A proline in a loop of the target, an ABM domain-containing protein, formed the landmark of this binding site, with a tryptophan, a phenylalanine and a glutamate of the binder gathered around it. From there the site ran along a strand and across to a helical surface bearing several polar side chains. The binder was a helical miniprotein of 77 residues.

Target sequence: MITIIAKCTAKKDSVDDLPELALELVQSSRKEAGNLSYDFYQDITFPEKFTFIECWKDSAAIDSHNATPHFNHFVEKTGQIFAGPLDIALFRKLT

Starting binder sequence: SVEEEEKREAIRVLREMKEELKKFVKENPELEVKEEAEMFYRLAEEWAEAVKNGDVSPKNALLYINYFAKWLAENPK

Co-folded model of the target and the binder:
């Protein structure tokens, strides 16, 4: 079981656009057989900061996810929305 | 094996890209990319360790670092 935490920052004028785009990604990703959970969060203090928290069965499930049209479509559509690159980190749950 | 060679190659590429960016940033001190560069350095090493430990595939690590590099190329400051 692998947890992905992907942090991103939206450009000031695009903060309101990102949740709708992310909803499509979240809903499609939750349908993938290897997905255990897929959630999207907005920072309470800094509304331009967002976080994906994803849980996958294994690395093969992540490989499949990264090859999907919905993942690649999201990456392409958000290229002009993000104020910085995606900060993608992978974790194993210890507790 | 082919799998072990792919791991070694991905680790080598990740670390090379990190060092190339460090050189580029050092040679271009007027660029306002220090925060993005520091993130790149940290992620390149984190993903190289993850590949070494079998926690992420070589293919995924290279995909992620290439997305980062593409963003940097398309969003110059």
């Amino acid at each position: 079981m692998i947890t992905i935490i992907a942090k991103c920052t939206a450009k000031k004028d695009s903060v309101d656009d990102l949740p709708e785009l992310a909803l499509e990604l979240v809903q499609s990703s939750r349908k993938e057989a290897g997905n255990l959970s897929y959630d999207f969060y907005q920072d309470i203090t800094f509304p331009e900061k967002f976080t994906f928290i994803e849980c996958w069965k294994d690395s093969a499930a992540i490989d499949s996810h990264n090859a999907t049209p919905h993942f690649n479509h999201f990456v392409e559509k958000t290229g002009q929305i993000f104020a910085g690159p995606l900060d993608i980190a992978l974790f194993r749950k210890l507790t | 094996s082919v799998e072990e060679e792919e791991k070694r190659e991905a680790i080598r590429v990740l670390r090379e890209m990190k060092e190339e960016l460090k050189k580029f940033v050092k040679e271009n001190p007027e660029l306002e990319v220090k925060e993005e560069a520091e993130m790149f350095y940290r992620l390149a090493e984190e993903w190289a360790e993850a590949v070494k430990n079998g926690d992420v595939s070589p293919k995924n690590a290279l995909l992620y670092i290439n997305y980062f590099a593409k963003w940097l190329a398309e969003n110059p400051k």

Each trial edited the working design, meaning the best binder so far, and was judged against it. All structures were computed, and every effect came from comparing predicted interfaces, not from measurement.

The first trial made the edit D55L in the loop before the binder's third helix, where the aspartate had formed a salt bridge with target R92. The model indicated that the interface remained about as strong, and the edit was set aside. Leucine lay against R92, so nonpolar contact may have made up for the lost charge pair, or the pair may have contributed little.

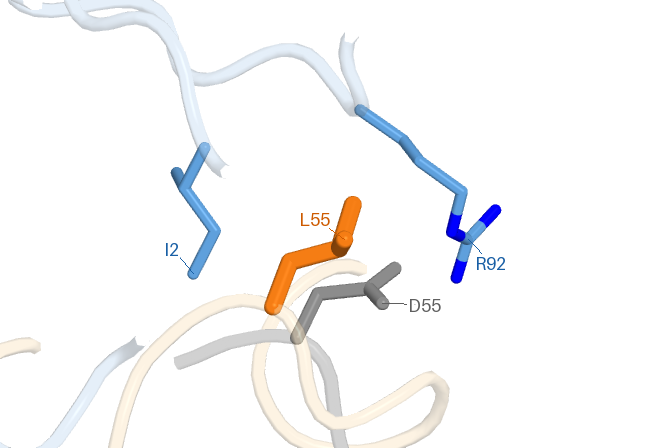
The D55L edit with target I2 and R92, showing the old side chain in gray, the new one in orange and target residues in blue. Each close-up shows one of several predicted models, with close polar atoms joined by dashes; the text follows the consensus of the predictions, so the two can differ.

In the second helix, L43N replaced a leucine that only grazed target L86, D87 and I88. The variant was expected to bind more weakly than the working design and was dropped. It could not be placed on the target with confidence, so its contacts were unknown. The leucine perhaps supplied nonpolar cover beside the strand or steadied its own helix, roles to which asparagine is poorly suited.

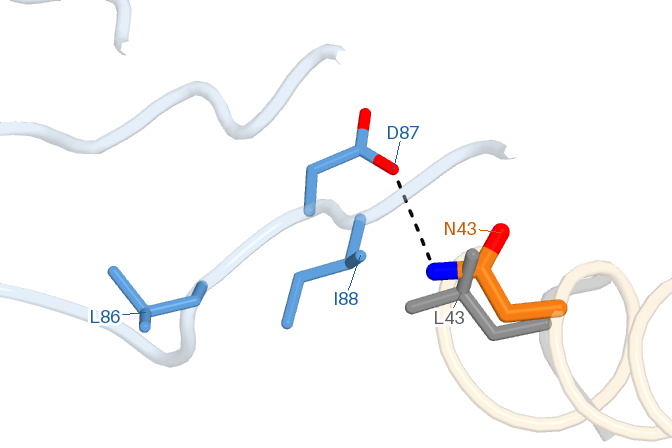
The L43N edit beside target L86, D87 and I88.

W71Y changed the third-helix tryptophan that rested on target A83, G84 and P85. Modelled in complex with the target, the variant seemed no different as a binder, and tryptophan stayed. Tyrosine still lay against G84 and P85 and made hydrogen bonds to the backbone of A83 and G84. These bonds plausibly offset the smaller surface of its ring.

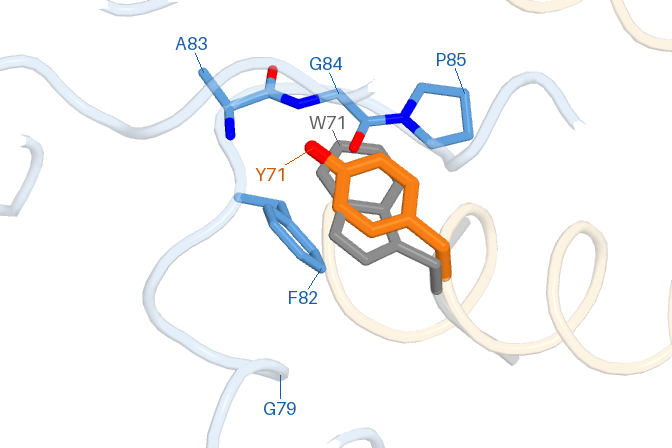
The W71Y edit with target G79, F82, A83, G84 and P85.

M39N altered a second-helix methionine that leaned on target D87. Predicted binding went down, and the edit was discarded. No reliable arrangement of the complex emerged. A possible reason is that the short, polar asparagine could not reproduce methionine's flexible, nonpolar contact with the strand.

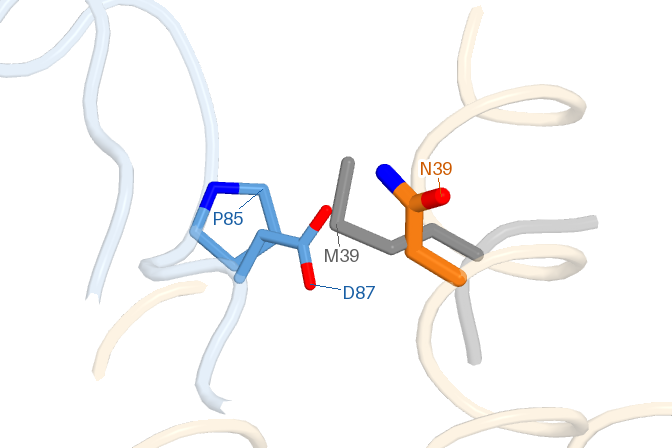
The M39N edit near target P85 and D87.

D55T put a small, uncharged residue in place of the loop aspartate that paired with target R92. According to the model, the strength of the interface was essentially preserved, and the working design stayed as it was. Threonine merely brushed target I2, S59, L90 and R92. Since nothing substantial replaced the salt bridge, it probably had been worth little, as is common for charge pairs exposed to water.

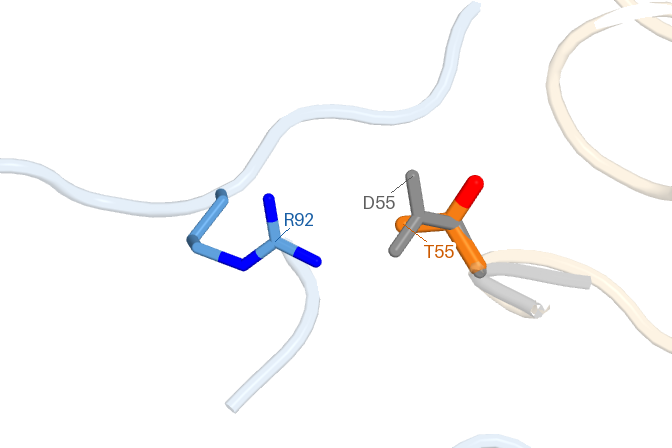
The D55T edit with target R92.

Near the start of the third helix, N60S shortened an asparagine that pressed against target I62 and D63 and made hydrogen bonds to target D63 and N66. This variant was predicted to bind more strongly, and it became the working design. Serine retained hydrogen bonds to both partners while giving up the packing. The smaller side chain may have satisfied the same polar groups with less crowding and less loss of freedom.

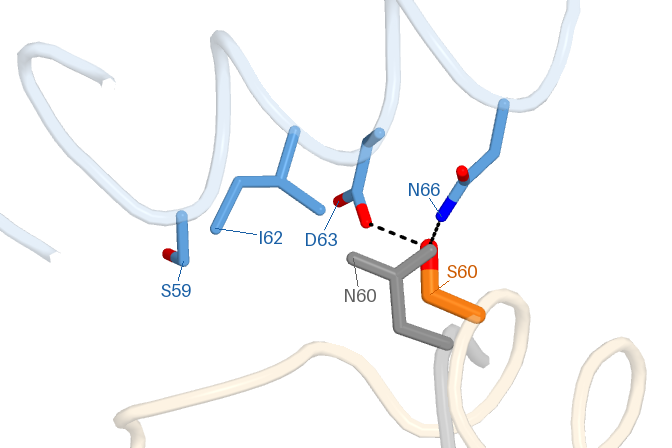
The N60S edit among target S59, I62, D63 and N66.

With S60 in place, D55W exchanged the binder's salt-bridge partner for target R92 for a large aromatic residue. In the modelled complex the variant appeared to bind about equally well, and it was not adopted. Tryptophan spread over target I2 and R92. The added contact brought no evident gain, which suggested that this patch offered little reward for covering it.

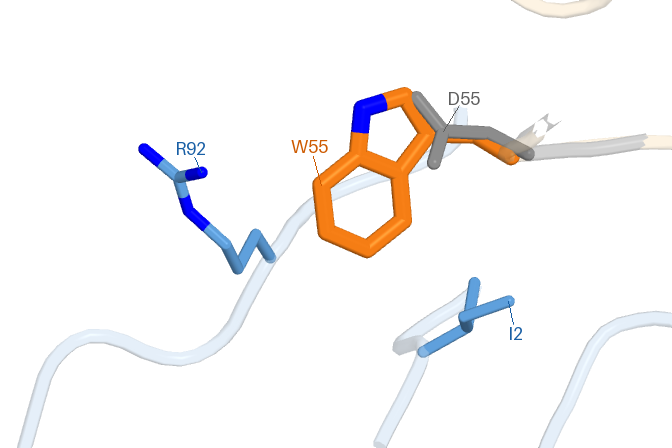
The D55W edit with target I2 and R92.

M39K placed a positive charge where the binder's methionine lay against target D87. Computed binding fell, so methionine was retained. Lysine also lay against D87, but formed no salt bridge despite the opposite charges. Together with M39N, this suggested that the position needed nonpolar character as well as length, and that a charge was costly here without a well-placed partner.

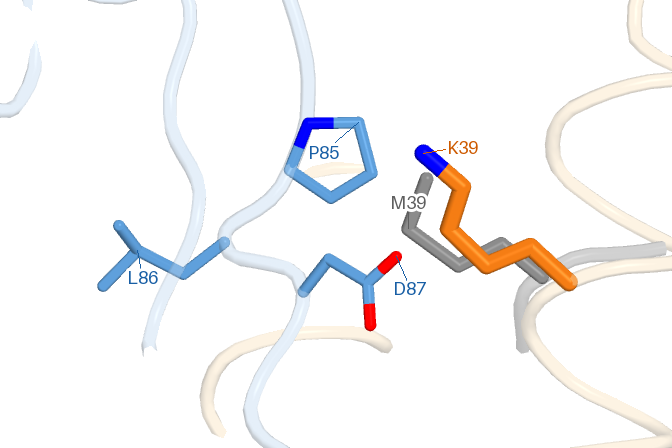
The M39K edit beside target P85, L86 and D87.

E32V changed a glutamate in the loop between the binder's first two helices, where it had no lasting contact with the target. The model reported a stronger interface, and the edit was carried forward alongside N60S. Valine made no lasting contact either, so the contacts did not explain the gain. An indirect effect on loop shape or overall charge was possible.

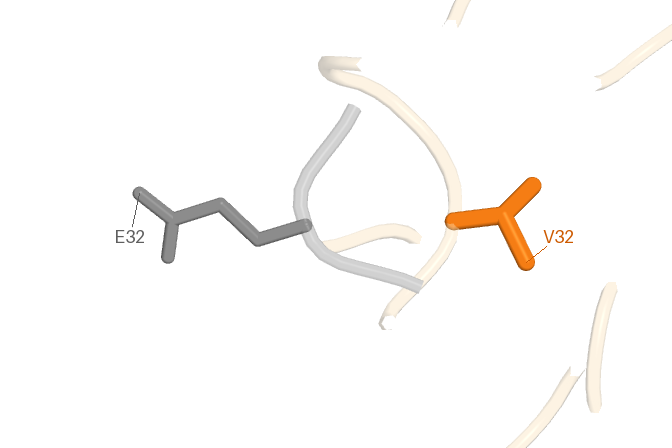
The E32V edit, with the previous binder superimposed on the new pose and no target residue near enough to draw.

S57M replaced the serine just ahead of the third helix, which had a hydrogen bond to target D63. Weaker binding was expected of this variant than of the working design, and serine stayed. Methionine rested on target S59 and D63, but the hydrogen bond was gone. Nonpolar bulk was presumably a poor substitute for a hydroxyl beside a carboxylate.

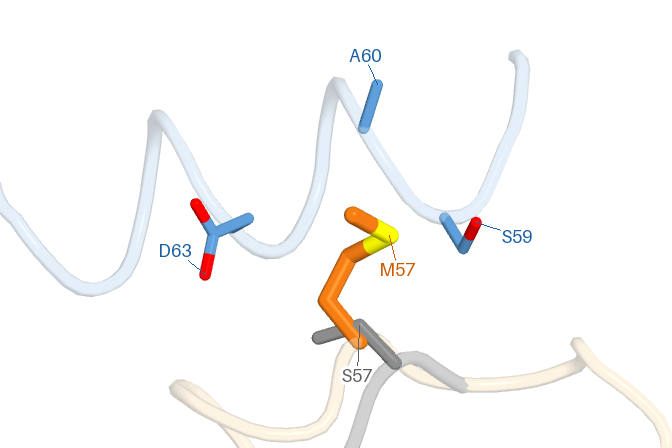
The S57M edit with target S59, A60 and D63.

D55P introduced proline at the loop position whose aspartate was paired with target R92. Modelled on the target, the variant seemed a weaker binder and was rejected. Proline made only glancing contact with target I2 and S59. Other residues had given up the salt bridge without penalty, so the likelier cause lay in the backbone, where proline restricts rotation and removes an amide hydrogen.

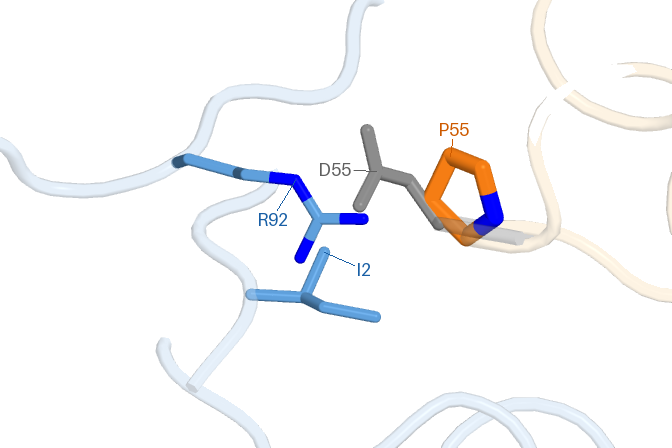
The D55P edit with target I2 and R92.

D55E lengthened the same acidic side chain, opposite target R92, by one carbon. Predicted binding stayed about where it was, and aspartate remained. Glutamate preserved the salt bridge, apparently accommodating its extra length at a position that was largely indifferent to size and charge.

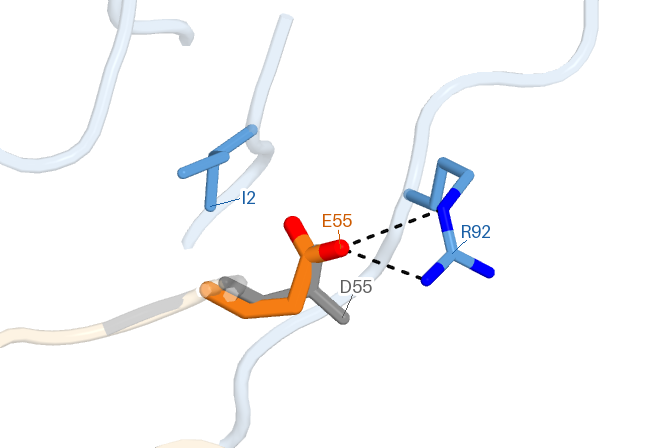
The D55E edit with target I2 and R92.

V56L enlarged the neighbouring loop residue, a valine that sat against target L90. The model found the interface strengthened, and the edit joined N60S/E32V in the working design. Leucine had the same partner as valine. Its longer reach may have given a closer fit between the nonpolar side chains.

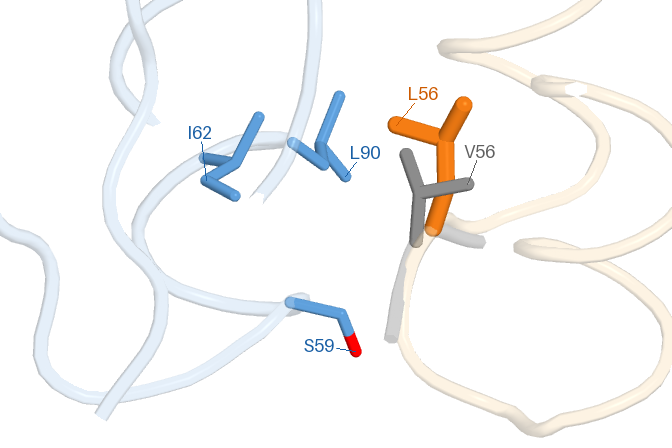
The V56L edit among target S59, I62 and L90.

G54N added a side chain to a loop glycine of the binder that scarcely reached target S59. The variant was expected to bind on a par with the working design and was not kept. Asparagine's contact with S59 was just as marginal. It can adopt many of the turn conformations open to glycine, which may explain why it was tolerated.

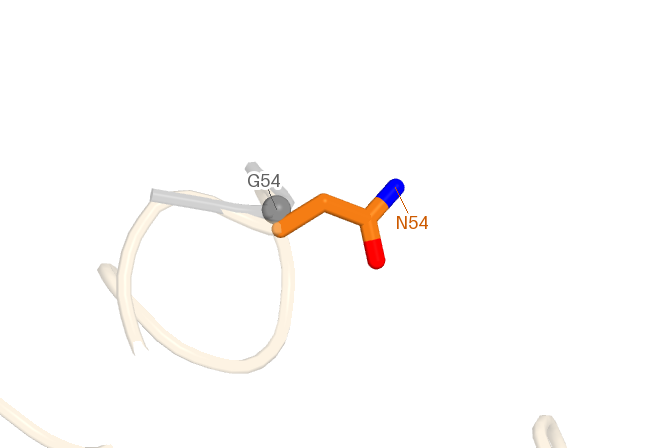
The G54N edit, with no target residue near enough to draw.

V13A trimmed a first-helix valine that made no persistent contact with the target. In the computed complex, the variant seemed much the same as a binder, and valine was left in place. Alanine likewise stayed clear of the target, and the helix presumably accepted it without disturbing the binding face.

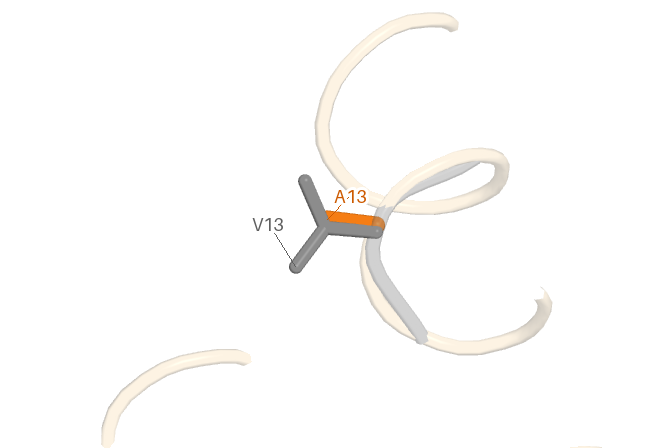
The V13A edit, with no target residue within drawing range.

L43F put an aromatic ring in place of the second-helix leucine, which in the working design now rested on target D87. Predicted binding declined, and leucine was retained. Phenylalanine contacted target D87 and I88, and binder M39 gained a contact with target P85, so the added contacts did not account for the result. The ring may have forced a less favorable fit along the strand. Taken with L43N, the result pointed to a need for a nonpolar side chain of moderate size.

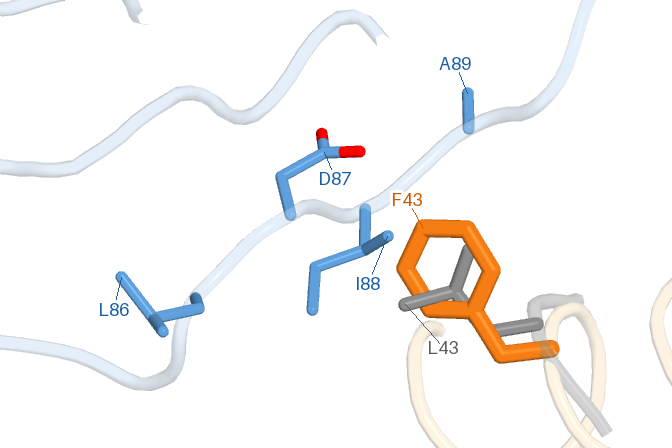
The L43F edit along target L86, D87, I88 and A89.

The best design of the series was E32V/V56L/N60S. Its predicted binding ranked far above that of the starting design, and its interface was modelled with confidence.

Final binder sequence: SVEEEEKREAIRVLREMKEELKKFVKENPELVVKEEAEMFYRLAEEWAEAVKNGDLSPKSALLYINYFAKWLAENPK

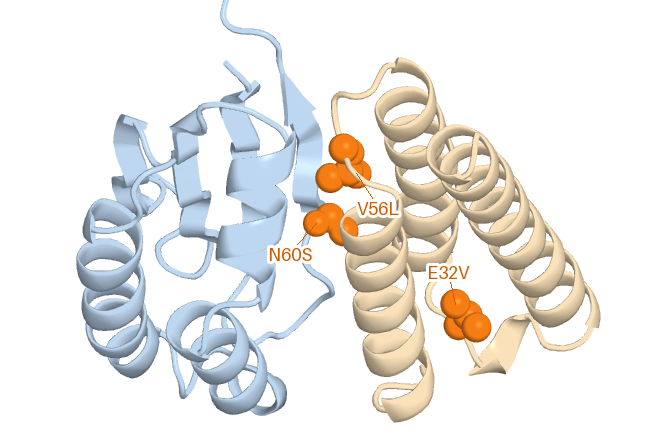
The whole final complex, with the target in pale blue, the binder in pale orange and the side chains of E32V/V56L/N60S as orange spheres.

Against target D63 and N66, the predictions favored small hydrogen-bonding side chains, with serine preferred to methionine at binder position 57 and to asparagine at 60. Along the target strand they favored nonpolar, nonaromatic residues: binder M39 and L43 beside target D87, despite its charge, and binder L56 against target L90. In the final model, the charge of D87 was met by a salt bridge from binder R42. The target loop around P85 accepted either tryptophan or tyrosine at binder position 71. Away from the interface, valine was preferred to glutamate at binder position 32, for reasons that remained unclear.

Other binder residues completed the modelled interface, although no trial tested them. E36 and F68 lay on target P85, and W47 made a hydrogen bond to the backbone of target I88. Binder L63 and Y64 met target N66, with Y64 also reaching I88, while binder Y67 covered target F71 and V75 and bonded to target N72.

The predictions allowed latitude at binder positions 13, 54 and 55, but argued against proline at 55, polar or charged replacements at 39, a polar or bulky aromatic residue at 43, and loss of the hydrogen bond at 57. Overall, they favored a binder that offered compact hydroxyl groups to the target's helix, well-fitted nonpolar side chains to its strand, and an aromatic face to its proline loop.